Mutating a minibinder against an AraC effector-binding domain

A tryptophan on a loop is the most distinctive residue of this site, which also includes aromatic side chains on strands and a helical stretch rich in acidic residues. The target is an AraC effector-binding domain-containing protein from Alphaproteobacteria, and the binder is a 66-residue minibinder. Nothing here is measured: all structures and outcomes are computed predictions.

Target sequence: MLVKGTANWDNAFDTLIDSFKALSTTLDKQGVKPAGNGMIVYTSTDDNGFTYLAEMPIDQEPKTLGKGMSIGQSPEGKALKFVHRGSYDNMDNTYEAITNHLDERRLEAKDTFIEEYLTDPLKTAEDKLVINVYVPLK

Starting binder: GKLRITIYDEDGNVVHVSRETDATRTRWMRMRKDGRRYRVRIDFPDSVPPGFAYRAAFLEFLRVMR

The predicted pose of the binder on its target:
Amino acid sequence: MLVKGTANWDNAFDTLIDSFKALSTTLDKQGVKPAGNGMIVYTSTDDNGFTYLAEMPIDQEPKTLGKGMSIGQSPEGKALKFVHRGSYDNMDNTYEAITNHLDERRLEAKDTFIEEYLTDPLKTAEDKLVINVYVPLK
Amino acid sequence: GKLRITIYDEDGNVVHVSRETDATRTRWMRMRKDGRRYRVRIDFPDSVPPGFAYRAAFLEFLRVMR
Repeated sequence: MLVKGTANWDNAFDTLIDSFKALSTTLDKQGVKPAGNGMIVYTSTDDNGFTYLAEMPIDQEPKTLGKGMSIGQSPEGKALKFVHRGSYDNMDNTYEAITNHLDERRLEAKDTFIEEYLTDPLKTAEDKLVINVYVPLK
Repeated sequence: GKLRITIYDEDGNVVHVSRETDATRTRWMRMRKDGRRYRVRIDFPDSVPPGFAYRAAFLEFLRVMR
């Protein structure tokens, strides 16, 4: 189950958290258990921030959806995986490592990248996060 | 704050510029497309965490240069 969102630079992490909270609340109200970790798929940027899809994997389709929510499929194909441990503000080191790896290995990314939150961001201190970053390859 | 993302080709020509900004910080990254190497300059204010600056530049390259 997914919801589209727009985050400003000033409060981007809090906006992502609100999206995960909305998805979790909708699933809880209908007794649908998440099948995996929450994910963020970044879709575009502008001068103010990002647009994204917030996703909660499910095995069971809920009867009703919240405002702006829909059902989608998981992406397929090969991807690089990088693991970030620590605060959300320190993720620049992770993305720098990703782009260095792509350049050094002469690899080309597709048209998106995905953050999988292995720690529950609703319950985890920001400096204790563990996030997988997936970069789909051409 | 707003980000400025500038993409340079191998010859140093500017192939893309986003909007202007009052940025105080600069970062660089390199990307590849169709067998060519590009440099991406990221100008951003102190109010933008660097992790978001890198995400914005990465995503903008993927969208603009596809």

Mutations are always in the binder. Each mutant is built on and compared with the parent sequence, the best design up to that point.

Mutant 1 is R30N+F52Q+L59F. R30, on binder strand 3, forms a salt bridge with target D103. On the binder helix, F52 rests against target W9, A12, F50 and Y88, and L59 against target Y42 through T45 and F113. Engineered into the parent sequence, these mutations are predicted to loosen binding greatly. No reliable docked arrangement emerges, so there are no new contacts to explain the loss.

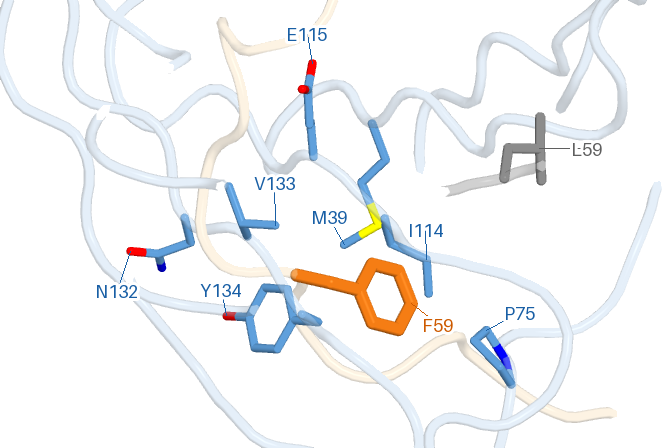
Binder L59F with target M39, I114, E115 and Y134, showing the old side chain in gray, the new one in orange and target residues in blue. Only one of the repeated predictions is pictured each time, with dashes for its possible hydrogen bonds; a bond that most other predictions lack is treated as absent in the text.

Mutant 2 is K33Y+R55Y+L59Y. Binder K33 lies near the like charge of target K138, and L59 covers target Y42 through T45. Helix residue R55 sits among target aromatics, hydrogen bonding to Y42 and pairing with E115. Our model suggests that the combination severely hinders recognition of the target. The binder's placement is uncertain. Tyrosine cannot replace the salt bridge of R55, which may contribute.

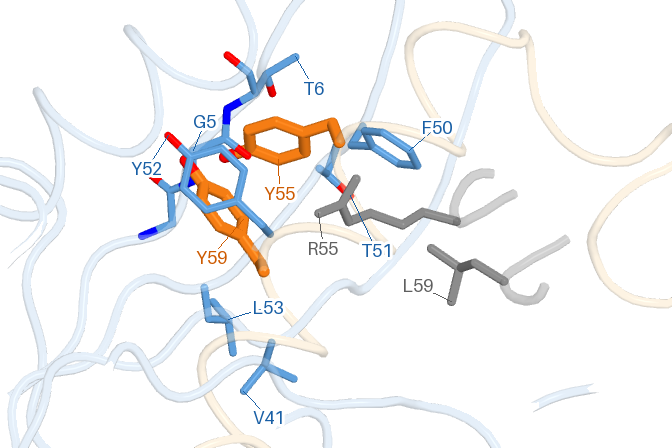
Binder R55Y and L59Y, shown with target V41, F50, T51 and Y52.

Mutant 3 is R55Y+A56S+R63V, all on the helix. R55 pairs with target E115, A56 touches target W9, and R63 hydrogen bonds to the backbone of target T43. For this mutant, predicted binding is much lower, and no dependable complex forms. R55Y is shared with mutant 2, which casts suspicion on it without isolating it.

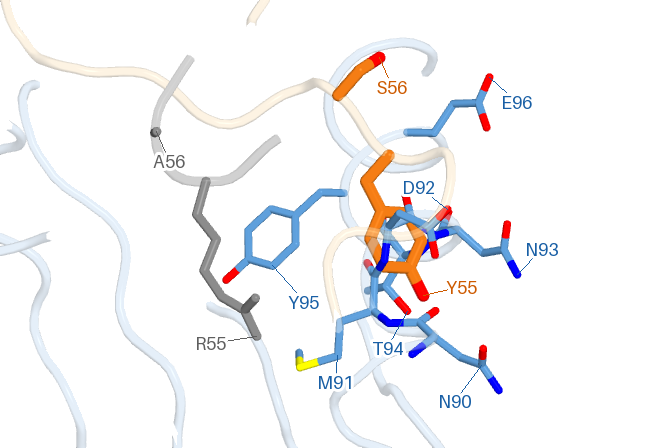
Binder R55Y and A56S, shown with target M91, D92, Y95 and E96.

Mutant 4 is R19V+F52I+R63K. Loop residue R19 forms a salt bridge with target D47, F52 lies against target W9 and F50, and R63 reaches the backbone of target T43. The predicted outcome is a large loss of affinity. The binder finds no settled position, so the cause stays open.

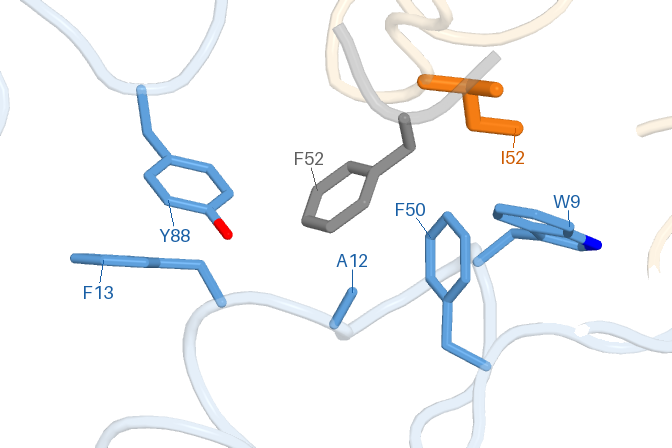
Binder F52I, shown with target W9, A12, F13, F50 and Y88.

Mutant 5 is R30N+D34R+E60R. R30 pairs with target D103. Loop residue D34 makes a backbone hydrogen bond to target E108, leaving two negative charges close together, and helix residue E60 hydrogen bonds to target T45. As a variant of the parent sequence, this mutant is predicted to be a stronger binder, and all three mutations carry forward.

R34 now forms a salt bridge with target E108 and a backbone hydrogen bond to D103, although it lies near target K138. R60 pairs with target D47, and the N30 backbone bonds to target E96. Replacing acids with arginines probably suits this acidic surface, but the share of each mutation is unknown.

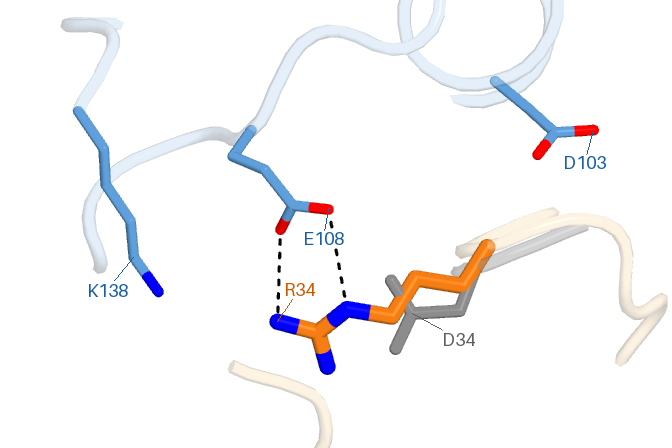
Binder D34R, shown with target D103, E108 and K138.

Mutant 6 is R34D+S47G+R60I. R34 and R60 pair with target E108 and D47, respectively, and binder loop residue S47 hydrogen bonds to target D10. For this variant, computed affinity falls sharply relative to the parent sequence. D34 again brings a like charge to target E108, G47 only grazes target D10, and I60 lies along target T45 through D47 with no charge to offer. Losing the salt bridges is a likely cause, consistent with mutant 5.

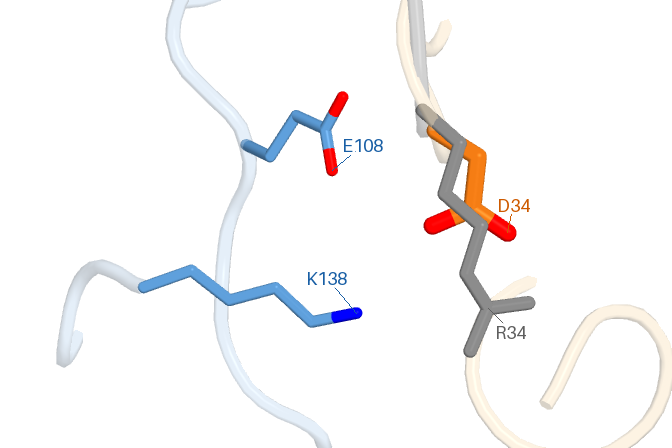
Binder R34D, shown with target E108 and K138.

Mutant 7 is M31L+F52Q+L59F. M31, on strand 3, touches target T99. In this parent sequence, F52 contacts target W9, A12, F13, L16 and F50, and L59 contacts target Y42, S44, T45 and F113. Introduced together, the mutations are predicted to tighten binding greatly, and this mutant becomes the parent sequence.

L31 reaches target E96 as well as T99, Q52 keeps only target A12, and F59 spans target Y42 through T45 and F113. The broad ring may cover that strand surface better than leucine. Yet F52Q+L59F is also in mutant 1, which differs from this design only in lacking M31L, D34R and E60R. How the pair fares therefore seems to depend on the surrounding sequence.

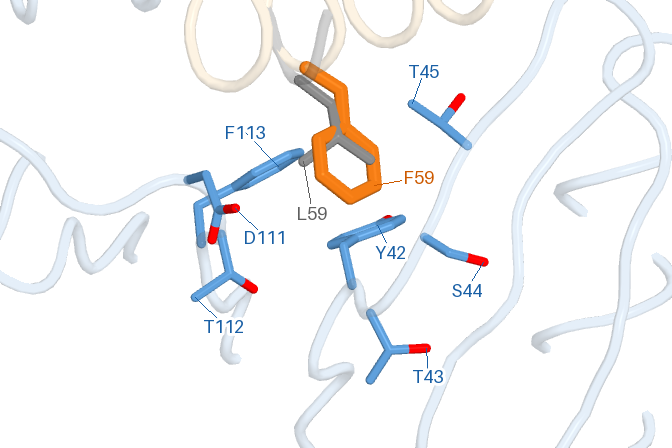
Binder L59F, shown with target Y42 through T45 and D111 through F113.

Mutant 8 is Q52F+F59L+R60E, restoring three starting residues. Q52 touches target A12, F59 covers target Y42 through T45 and F113, and R60 pairs with target D47. Our model suggests that the reversions strongly hinder recognition. No trustworthy complex is available to inspect, though a glutamate near target D47 and a smaller side chain at binder position 59 could both cost affinity.

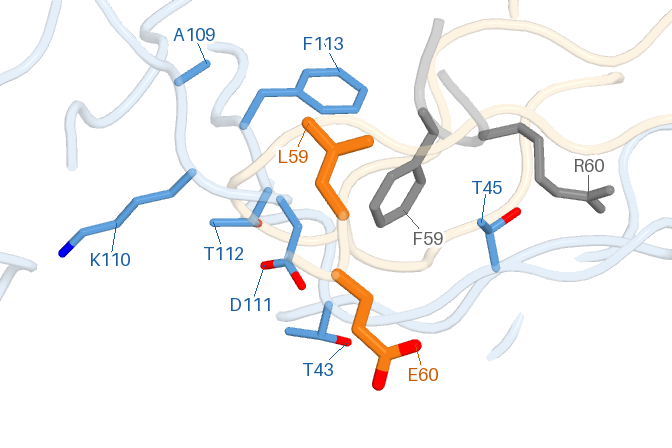
Binder F59L and R60E, shown with target T43, T45, D111 and F113.

Mutant 9 is S47Y+F59D+R60Y. Binder S47 only brushes target D10, F59 lies across target Y42 through T45 and F113, and R60 bridges to target D47. For this mutant, modelled binding is far lower. Y47 has no stable partner, D59 retains only target T45 and F113, and Y60 scarcely reaches target T45. Placing a carboxylate against an aromatic surface is probably costly, as is losing the salt bridge.

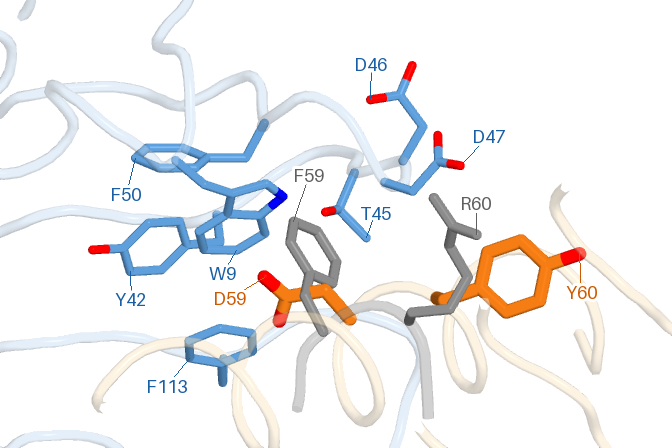
Binder F59D and R60Y, shown with target Y42, T45, D47 and F113.

Mutant 10 is K2Y+S18R+L31T. In the binder loops, K2 touches target N48 and S18 hydrogen bonds to target D47, while L31 rests on target E96 and T99. The prediction is a steep loss of affinity. The docking is too uncertain to show which mutation is responsible.

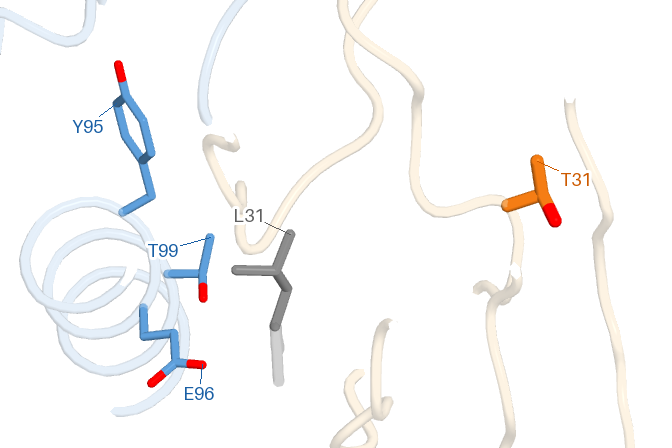
Binder L31T, shown with target Y95, E96 and T99.

Mutant 11 is R32S+R55W+F59S. R32, on strand 3, pairs with target D103. R55 bonds to target Y42 and E115 while lying against W9, Y95 and F113, and F59 covers target Y42 through T45 and F113. Compared with the parent sequence, this variant is expected to be a much weaker binder.

S32 hydrogen bonds to target N100 but gives up the salt bridge, and S59 holds only target T45. W55 spreads onto target L16, F50 and Y88 but loses the polar bonds to Y42 and E115. The added aromatic contact apparently cannot offset the combined losses.

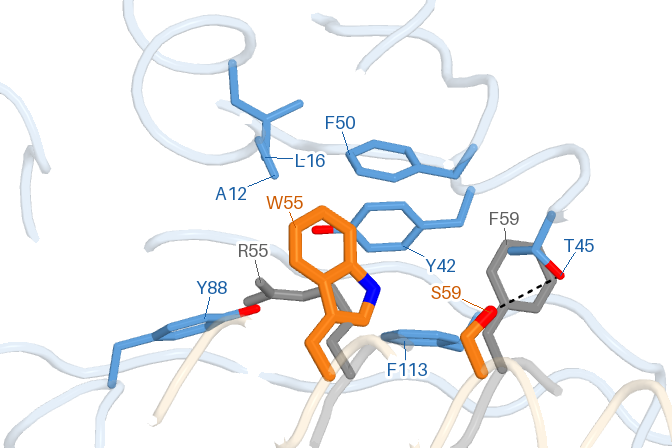
Binder R55W and F59S, shown with target L16, Y42, T45, F50, Y88 and F113.

Mutant 12 is K2M+R19Y+L62F. K2 touches target N48, R19 touches target D47, and helix residue L62 sits against target D111 and F113. For this variant, predicted affinity falls far below that of the parent sequence. The bound arrangement is unresolved, so crowding by the new rings is only a guess.

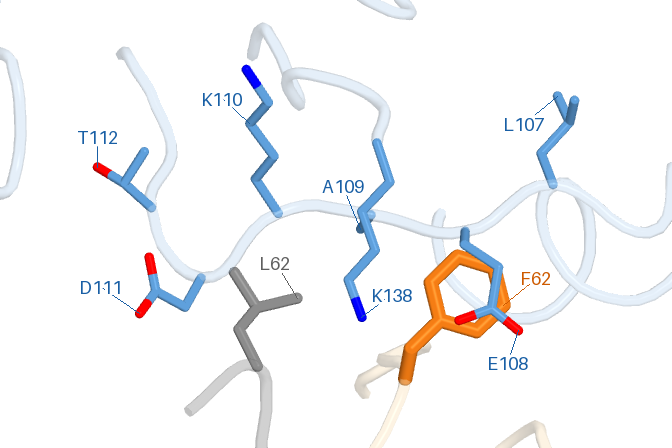
Binder L62F, shown with target A109, K110, D111 and T112.

Mutant 13 is L3F+F59L+R60I. Loop residue L3 leans on target W9 and shares a backbone hydrogen bond with target D47. R60 also engages D47, and F59 spans target Y42 through T45 and F113. Built into the parent sequence, the mutations are predicted to loosen binding severely, with no convincing complex. As in mutant 8, F59 and R60 are lost together, so their effects cannot be separated.

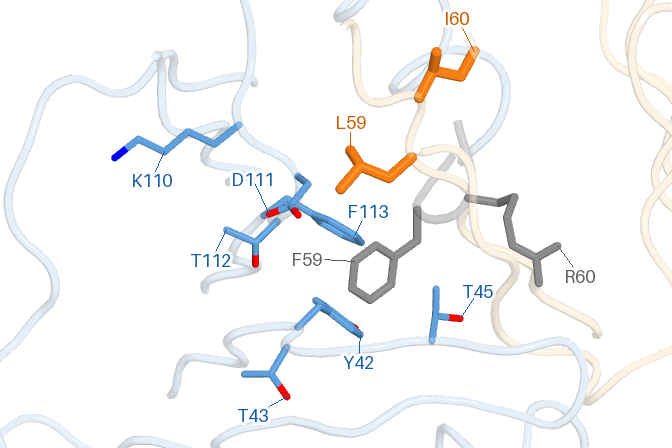
Binder F59L and R60I, shown with target Y42, T43, T45 and F113.

Mutant 14 is N30R+L31Q+P50K. The N30 backbone bonds to target E96, L31 touches target E96 and T99, and P50, at the start of the binder helix, meets target D89. Our model suggests that these changes greatly hinder recognition. The binder cannot be placed reliably, so contacts offer no explanation. Adding positive charge near target acids is evidently no guarantee of improvement.

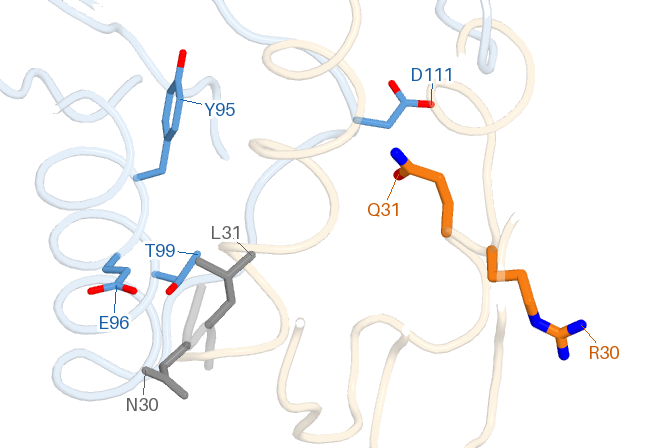
Binder L31Q and N30R, shown with target Y95, E96, T99 and D111.

Mutant 15 is G1S+P50R+F59M. G1 skims target D10, D47 and N48, P50 meets target D89, and F59 covers target Y42 through T45 and F113. For this mutant, computed binding is lower, though the drop is less severe than the earlier ones.

S1 remains marginal, and R50 gains a salt bridge with target D89. M59 keeps most of the ring's partners, losing target T43 and adding F50, while binder R55 slips off target F113 and binder L62 off target D111. Methionine may be a partial substitute for the ring, and removing proline may also alter the start of the helix.

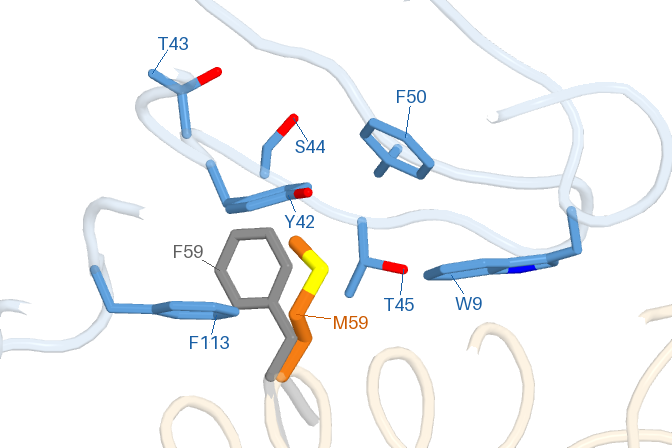
Binder F59M, shown with target W9, Y42 through T45, F50 and F113.

Mutant 16 is K2H+F58S+R63S. K2 touches target N48, and helix residue F58 nestles against target Y95, I98 and F113. R63 bonds to the backbone of target T43 and pairs with target D111. The predicted outcome is a large loss of affinity, with no well-defined complex. Serine is probably too short to replace either the hydrophobic packing or the salt bridge.

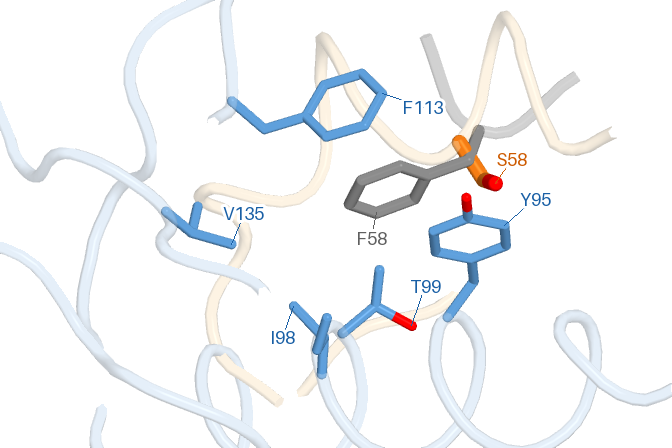
Binder F58S, shown with target Y95, I98, T99, F113 and V135.

The best design overall is mutant 7, which carries R30N+M31L+D34R+F52Q+L59F+E60R. It is predicted to bind far better than the starting design, and its interface is modelled with confidence.

Final binder: GKLRITIYDEDGNVVHVSRETDATRTRWMNLRKRGRRYRVRIDFPDSVPPGQAYRAAFFRFLRVMR

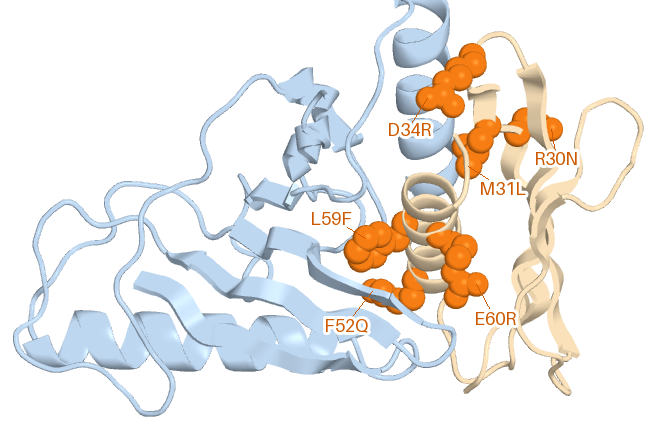
The whole final complex, with the target in pale blue, the binder in pale orange and side chains that differ from the start as orange spheres.

The predictions favor a binder helix that lays large hydrophobic side chains around target F113. Binder F58 faces target Y95 and I98, F59 covers target Y42 through T45, and L62 lies beside target D111. At position 55 they favor arginine, which can lie among aromatic rings while bonding to target Y42 and E115. Target W9 is also met by the aliphatic binder residues L3, V48 and A56, and position 52 needs no ring in the final context.

Around this core, the predictions favor arginines placed to meet particular target acids: binder R32 with D103, R34 with E108, R60 with D47 and R63 with D111. Binder strand 3 adds backbone hydrogen bonds to target E96 and T99, with L31 resting on both.

Because every mutant changes several residues, these preferences are inferences. They argue against acids at binder positions 34 and 60, aromatic replacements for R55, small or charged residues in place of F59, serine at 58, and adding positive charge without regard to the contacts it replaces.